The target was 8-oxo-dGTP diphosphatase from Alphaproteobacteria.

Target sequence (residues cited without a prefix): MKIVGTAIIADKEGRILIGQRPEGKDLAGLWEFPGGKQEAGETVEQCIVREIREELGVCCRVGNFLMSTSKAYPHGEFKLMFYRAELDGTAEPQPLVHQELRWVRPEELAQYAFPPADVEIINFLRGTPEN

Starting antibody Fv (heavy chain HC and light chain LC, each numbered sequentially): VH: QVQLQESGAELVRPGASVKLSCKASGYDITDDQINWVKQRPGQGLEWIGNIDPFFGIINYNQKFKDKATLTVDKSSNTAYIQLSSPTSEDSAVYYCTRTTPFGLYWGQGTTLTVSA VL: DIQLTQSPALMSASPGEKVTMTCSASSSVSFMYWYQQKPRSSPKPWIYLTSNLASGVPARFSGSGSGTSYSLTISSMEAEDAATYYCQQSKNNRLTFGGGTKLELK

Computed backbone of the complex, before any changes:
Amino acid sequence: MKIVGTAIIADKEGRILIGQRPEGKDLAGLWEFPGGKQEAGETVEQCIVREIREELGVCCRVGNFLMSTSKAYPHGEFKLMFYRAELDGTAEPQPLVHQELRWVRPEELAQYAFPPADVEIINFLRGTPEN
Amino acid sequence: QVQLQESGAELVRPGASVKLSCKASGYDITDDQINWVKQRPGQGLEWIGNIDPFFGIINYNQKFKDKATLTVDKSSNTAYIQLSSPTSEDSAVYYCTRTTPFGLYWGQGTTLTVSA
Amino acid sequence: DIQLTQSPALMSASPGEKVTMTCSASSSVSFMYWYQQKPRSSPKPWIYLTSNLASGVPARFSGSGSGTSYSLTISSMEAEDAATYYCQQSKNNRLTFGGGTKLELK
């Protein structure tokens, strides 16, 4: 089973970075959290740092682990590992592989179409704030 | 080394609210999801709830939502569980845990005894 | 919430015997976690993400399963393996535990 490292990138205002998958790709037009497949010899955290640099052109600091879920595709089954992350420095993320990037509030996530594998993390992010 | 240090054993009377603590050392508690778990003598493990201090999200097992209140004090690096109106059914060991990709990392547990 | 049913609740094994215990979920989950607990001790991580051994767990242990059916196997029982084992799931960030399997040395 292959591992996918996925970043929940939050800003100081609690907004979450999402990206729209480009046309002509699998799941075109759906929104996703940035990340990608783990490569040999790297930790999931290192995978996230590499993928964020490749996809967004920025550095990030990977924070705590949030949850795991699995996703079955015709070509195999994947473990999705979700981590909190913060962007390093002041550079703005660039849509190097995505059609569009958006910073969204957690309550706005329901307005976007995501792959089924993201349902649990979205439900978590939309959860009730602590008292 | 990363540790969760729970408060010492407690003996309380029924109805006297009690607050148990779980102090994190070796890391910032706001970097964790903290779960609380109850274990009565000779019984299994029962999840009470969890708290994510960064996102401000709290989940409760429905059974405990009117019994337990989970909080985190970021300045003291400590998580708390407050039990309201305790009865003898609340006598148990209470564990704090942190969620990791390798499973839950457990504190040593706090024994709460509610005397009749 | 998802109920986890462990079977058997109690079992015995002699040194060298193969041991298998099961954990059944009331609906499908992505992963199962297992913990070992000895008397007067906190539970210890044992198996994570269904089949991975936690740090320090002997290679004689294995985990398997998918969907609603999961198992923990000891290929050859040793005296130190006598303990209670709990399974745990975390779907939707809501945790549940199985009732435990107490494994005794025969």

All structures and effects below were predicted by a model rather than measured, and real binding may differ.

The first variant, HC Q33V/G56M/I58K, was predicted to weaken binding greatly relative to the starting design, which served as the template. HC Q33 had hydrogen-bonded to the backbone of L66 and rested against L66 and F124. HC G56 had shared a backbone hydrogen bond with E130, and HC I58 had leaned on that same residue. The variant could not be placed reliably on the target, so its contacts were unknown. Valine has no side-chain group to replace the glutamine's hydrogen bond, which may have contributed, but no single substitution could be blamed. None was kept.

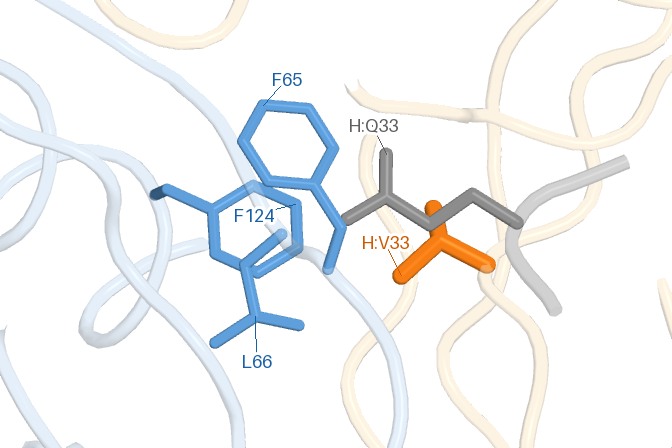
HC Q33V beside F65, L66 and F124, with the old side chain in gray, the new one in orange and target residues in blue. In every panel, a dashed line is a polar contact in that particular model; some don't hold up in repeat predictions, and the text doesn't count them.

With HC D31Q/F54I/I57V present, the binder's modelled hold on the target loosened sharply. In the template, HC D31 formed a salt bridge with R84, HC F54 lay against A10 and R84, and HC I57 covered F124, L125 and G127. No trustworthy bound arrangement emerged for the variant. Removing a charge and an aromatic ring around R84 while shortening a nearby hydrophobic side chain plausibly took away too much at once. The template was unchanged.

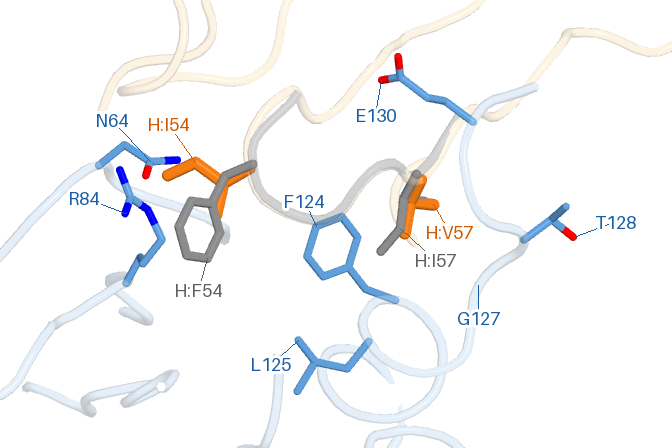
HC I57V and HC F54I laid onto the template's pose, near N64, R84, F124, L125 and G127.

For HC G56S, predicted binding stayed about where it was. The glycine's backbone hydrogen bond to E130 disappeared, the serine found no lasting partner, and HC I58 also lost touch with E130. This suggested that the contacts with E130, near the target's C-terminus, were worth little. The serine was not adopted.

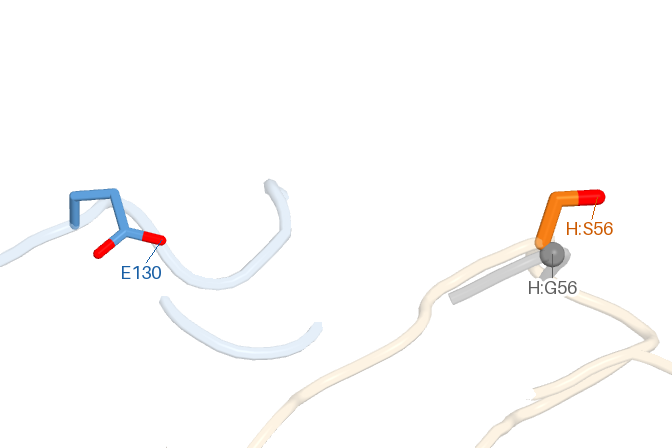
HC G56S shown with target residue E130.

Under HC F55W/G56M/P101E, computed binding was better. HC F55 had contacted L66, R84, F124 and L125. The tryptophan kept these, reached further to I8, G14 and I16, and hydrogen-bonded to the backbone of G14. An indole offers more nonpolar surface than a phenyl ring, along with an NH donor, and both seemed to suit this largely hydrophobic patch. HC E101 stayed against F65, as the proline had, and added a hydrogen bond to Y83, while HC M56 gave up the E130 bond and made no stable contact. Elsewhere, a backbone hydrogen bond formed from HC T30 to R84, and one from LC N92 to E120 was lost. The substitutions' separate shares were unknown, and all three passed into the new template.

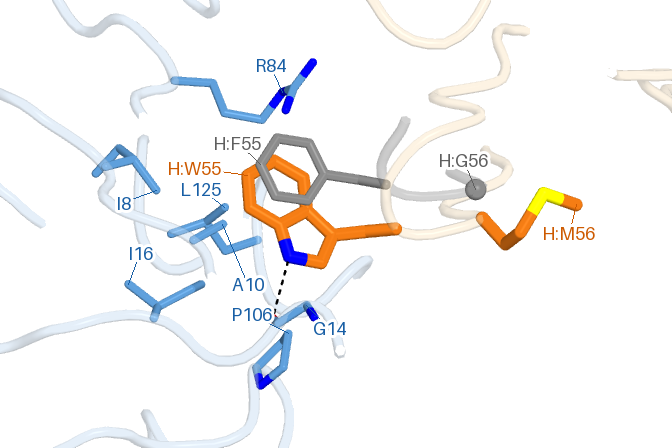
HC F55W and HC G56M with I8, A10, G14, I16, R84, P106 and L125.

HC T30W was expected to weaken binding. Threonine and tryptophan made the same backbone hydrogen bond to R84, so the large ring gained nothing from the target. The only other change was the return of the bond between LC N92 and E120. These contacts did not explain the decline, and the template kept its threonine.

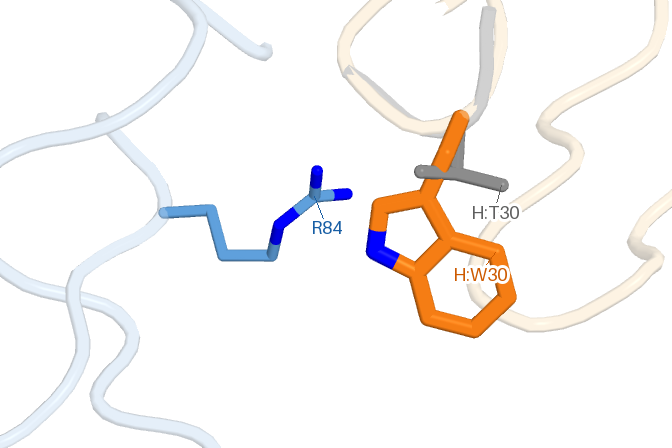
HC T30W next to target residue R84.

Once LC S30L was in place, the binder's predicted grip loosened. Leucine sat against T69 just as serine had, and LC N92 again recovered its backbone bond to E120. A small polar side chain may be better suited to lie beside the polar T69 and S70, though the contacts showed no clear cause. The substitution was dropped.

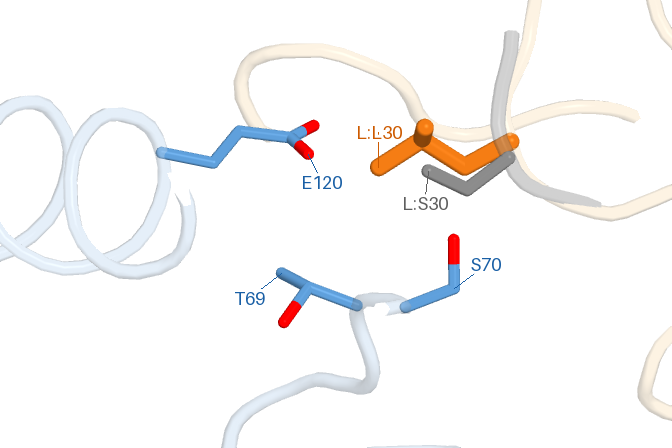
LC S30L with T69, S70 and E120.

When HC F54L was combined with LC F31I/N93Y, modelled binding went down. HC F54 had touched A10, G14 and R84, whereas leucine reached only R84. LC F31 had spanned S68, T69, S70 and K79, whereas isoleucine retained just S68 and K79. LC Y93 added M67 and N123 to the asparagine's contact with F124. The surroundings also shifted: R84 traded its salt bridge with HC D31 for one with HC D52, and the HC D31 backbone bonded to N64. The hydrogen bonds from HC T30 to R84 and from HC W55 to G14 were lost. The broad aromatic faces probably covered the target's strands better than the branched replacements did, although neither change was tested alone. The template stood.

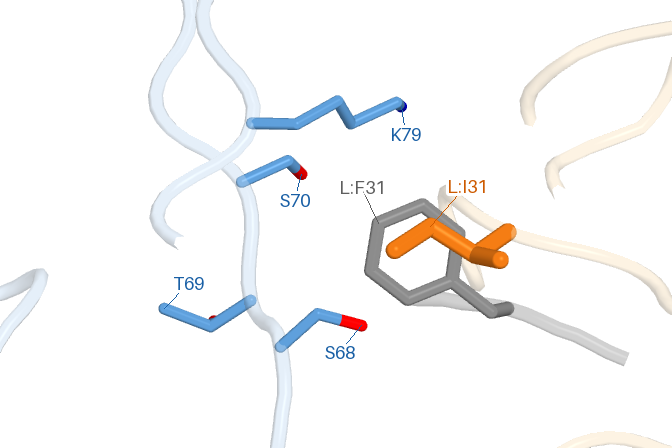
LC F31I alongside S68, T69, S70 and K79.

Under HC D52I, predicted binding to the target was better. Both side chains contacted F124, but isoleucine offered the ring a nonpolar partner and presumably avoided the cost of stripping water from a carboxylate. HC W55 exchanged its contact with F124 for one with P106, HC N59 gained a hydrogen bond to the T128 backbone, and HC T30 lost its bond to R84. As the only substitution, HC D52I could be credited with the gain, and it joined the template.

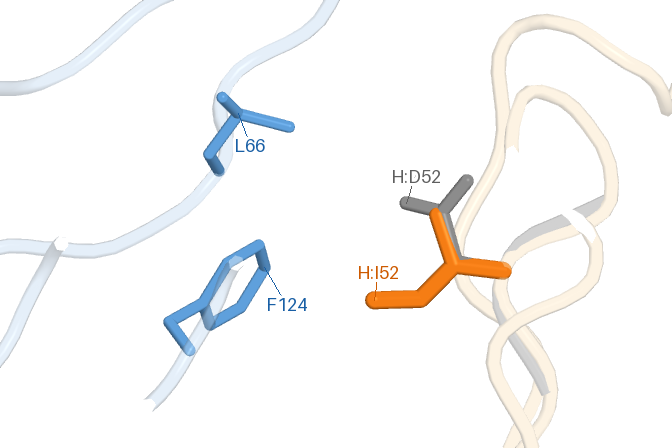
HC D52I near L66 and F124.

The prediction for HC W55Y/I58Q was that it weakened binding severely. HC W55 had been nestled among I8, G14, I16, L66, R84, P106 and L125, with its hydrogen bond to G14, while HC I58 had no persistent contact in this template. The variant's position on the target was too uncertain to read contacts from. Replacing the indole with a smaller ring bearing a hydroxyl seemed the likelier cause, but an effect of the glutamine could not be excluded. Neither was carried forward.

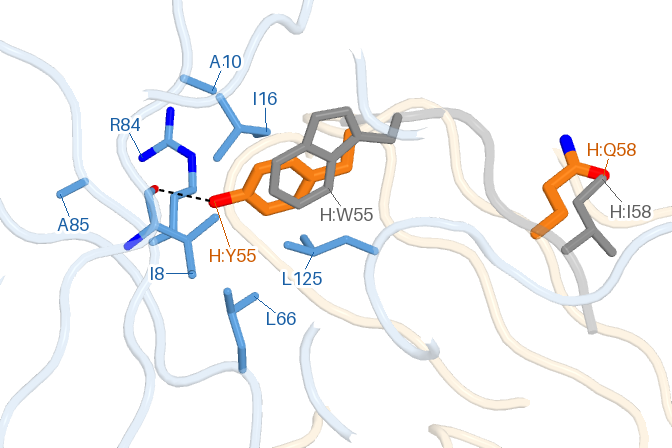
HC W55Y/I58Q with I8, A10, I16, L66, R84 and L125.

With HC I52A/F54Y present, the computed hold on the target slackened. Alanine no longer reached F124, and tyrosine kept R84 but lost the phenylalanine's contacts with A10 and G14. HC W55 also came away from G14, losing its hydrogen bond there. HC Q33 left F124 as HC W55 and HC I57 moved onto it, and the HC D31 backbone bonded to N64. Too little bulk at HC 52, a poorly accommodated hydroxyl at HC 54, or both could have been responsible. The template was retained.

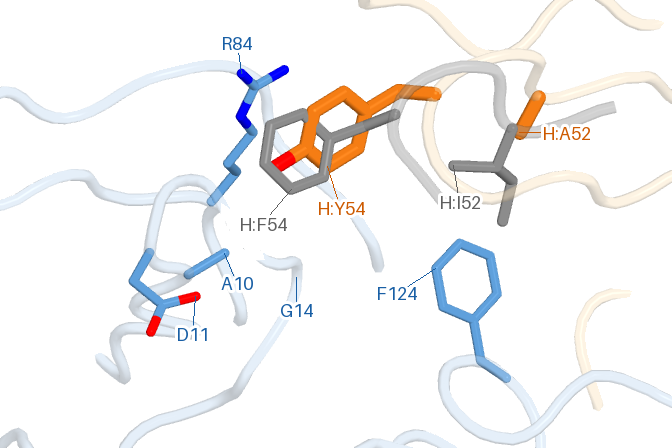
HC I52A/F54Y with A10, D11, G14, R84 and F124.

For HC D31K together with LC R94P, predicted binding fell steeply. The lysine still touched R84, but it put a positive charge where aspartate had formed a salt bridge. LC R94 had only grazed T128, and proline made no consistent contact. LC S30 lost hydrogen bonds to T69 and the S70 backbone, and LC N93 left F124, although HC Q33 gained a bond to the L66 backbone. Charge repulsion and a light-chain loop distorted by proline were both plausible causes. The variant was set aside.

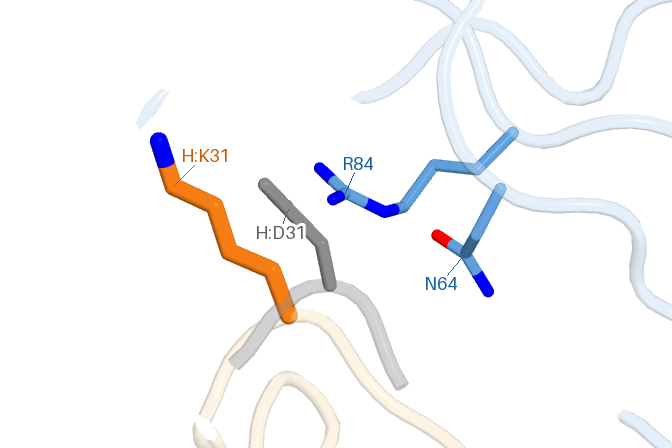
HC D31K beside N64 and R84.

Under HC D31E plus LC Y33H/S90R, modelled binding was worse. Glutamate preserved the R84 salt bridge and added a backbone hydrogen bond to N64, and HC Q33 bonded to the L66 backbone. LC Y33 had brushed S68, while histidine had no regular partner. LC R90 skimmed F65 where serine had skimmed E120. So little was lost that the contacts left the result unexplained. The template remained as before.

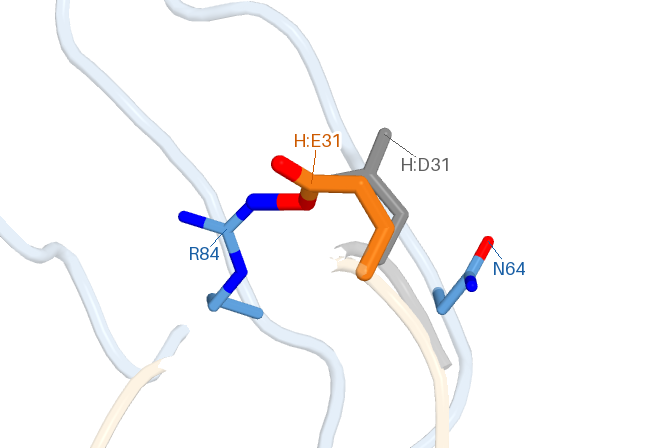
HC D31E beside N64 and R84.

HC Q33I with LC N93G was predicted to strengthen binding. In this template HC Q33 touched only F124, whereas isoleucine lay against both L66 and F124, an apparently good match for those nonpolar side chains. LC N93 had rested on F124, and glycine made only glancing contact with M67 and F124. HC W55 gained A10 and lost L66, HC I57 gained P106, and HC F54 lost G14. The hydrogen bond to the T128 backbone passed from HC N59 to the backbone of HC I58. Better hydrophobic packing, a more flexible light-chain loop, or both may have helped. The pair entered the template.

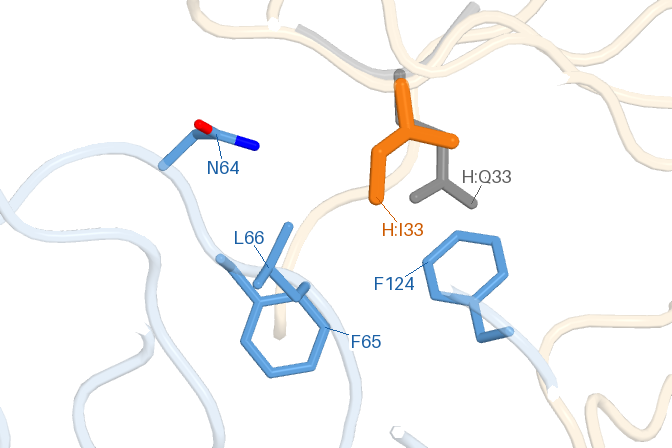
HC Q33I with N64, F65, L66 and F124.

With HC I58G/T99Q in place, the binder's expected hold was roughly unchanged. Glycine kept the backbone hydrogen bond with T128, an interaction that needs no side chain. HC Q99 replaced the threonine's packing against F65 with a hydrogen bond to the L66 backbone. Meanwhile, HC E101 came close to the similarly charged E45, and LC K91 lost contact with E120. Gains and losses may have cancelled, and the variant was not adopted.

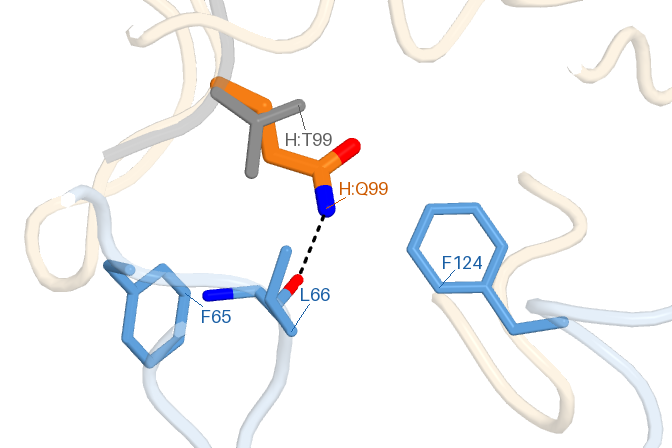
HC T99Q with F65, L66 and F124.

The best design overall carried HC Q33I/D52I/F55W/G56M/P101E and LC N93G. It was predicted to bind far better than the starting design, and its interface was modelled with confidence.

Final sequence: VH: QVQLQESGAELVRPGASVKLSCKASGYDITDDIINWVKQRPGQGLEWIGNIIPFWMIINYNQKFKDKATLTVDKSSNTAYIQLSSPTSEDSAVYYCTRTTEFGLYWGQGTTLTVSA VL: DIQLTQSPALMSASPGEKVTMTCSASSSVSFMYWYQQKPRSSPKPWIYLTSNLASGVPARFSGSGSGTSYSLTISSMEAEDAATYYCQQSKNGRLTFGGGTKLELK

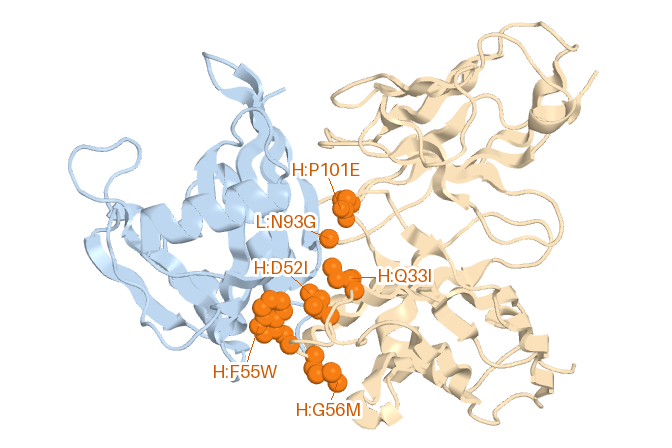
The whole final complex, with the target in pale blue, the binder in pale orange and side chains that differ from the start as orange spheres.

Taken together, the predictions favored a hydrophobic heavy-chain surface over L66, F124 and L125. Isoleucine at HC 52, against F124, had the most direct support. Isoleucine at HC 33 and tryptophan at HC 55 each arrived in an improved combination, the tryptophan reaching toward I8 and I16 and bonding to the G14 backbone. HC I57 extended this surface over P106 and L125. Around R84, the favored arrangement was an acidic residue at HC 31 and phenylalanine at HC 54, while HC T99 and HC E101 covered F65. On the light chain, the best design kept a small polar residue at LC 30 and an aromatic ring at LC 31 along S68 to S70, with LC K91 and LC N92 meeting E120 beside glycine at LC 93.

HC 56 and HC 58 appeared more tolerant, since serine and glycine respectively occurred there with little predicted effect. The predictions argued against tryptophan at HC 30 and leucine at LC 30. With less certainty, because the substitutions came in groups, they also disfavored removing or reversing the charge at HC 31, shrinking HC 52, placing proline at LC 94, and replacing HC F54, HC W55 or LC F31.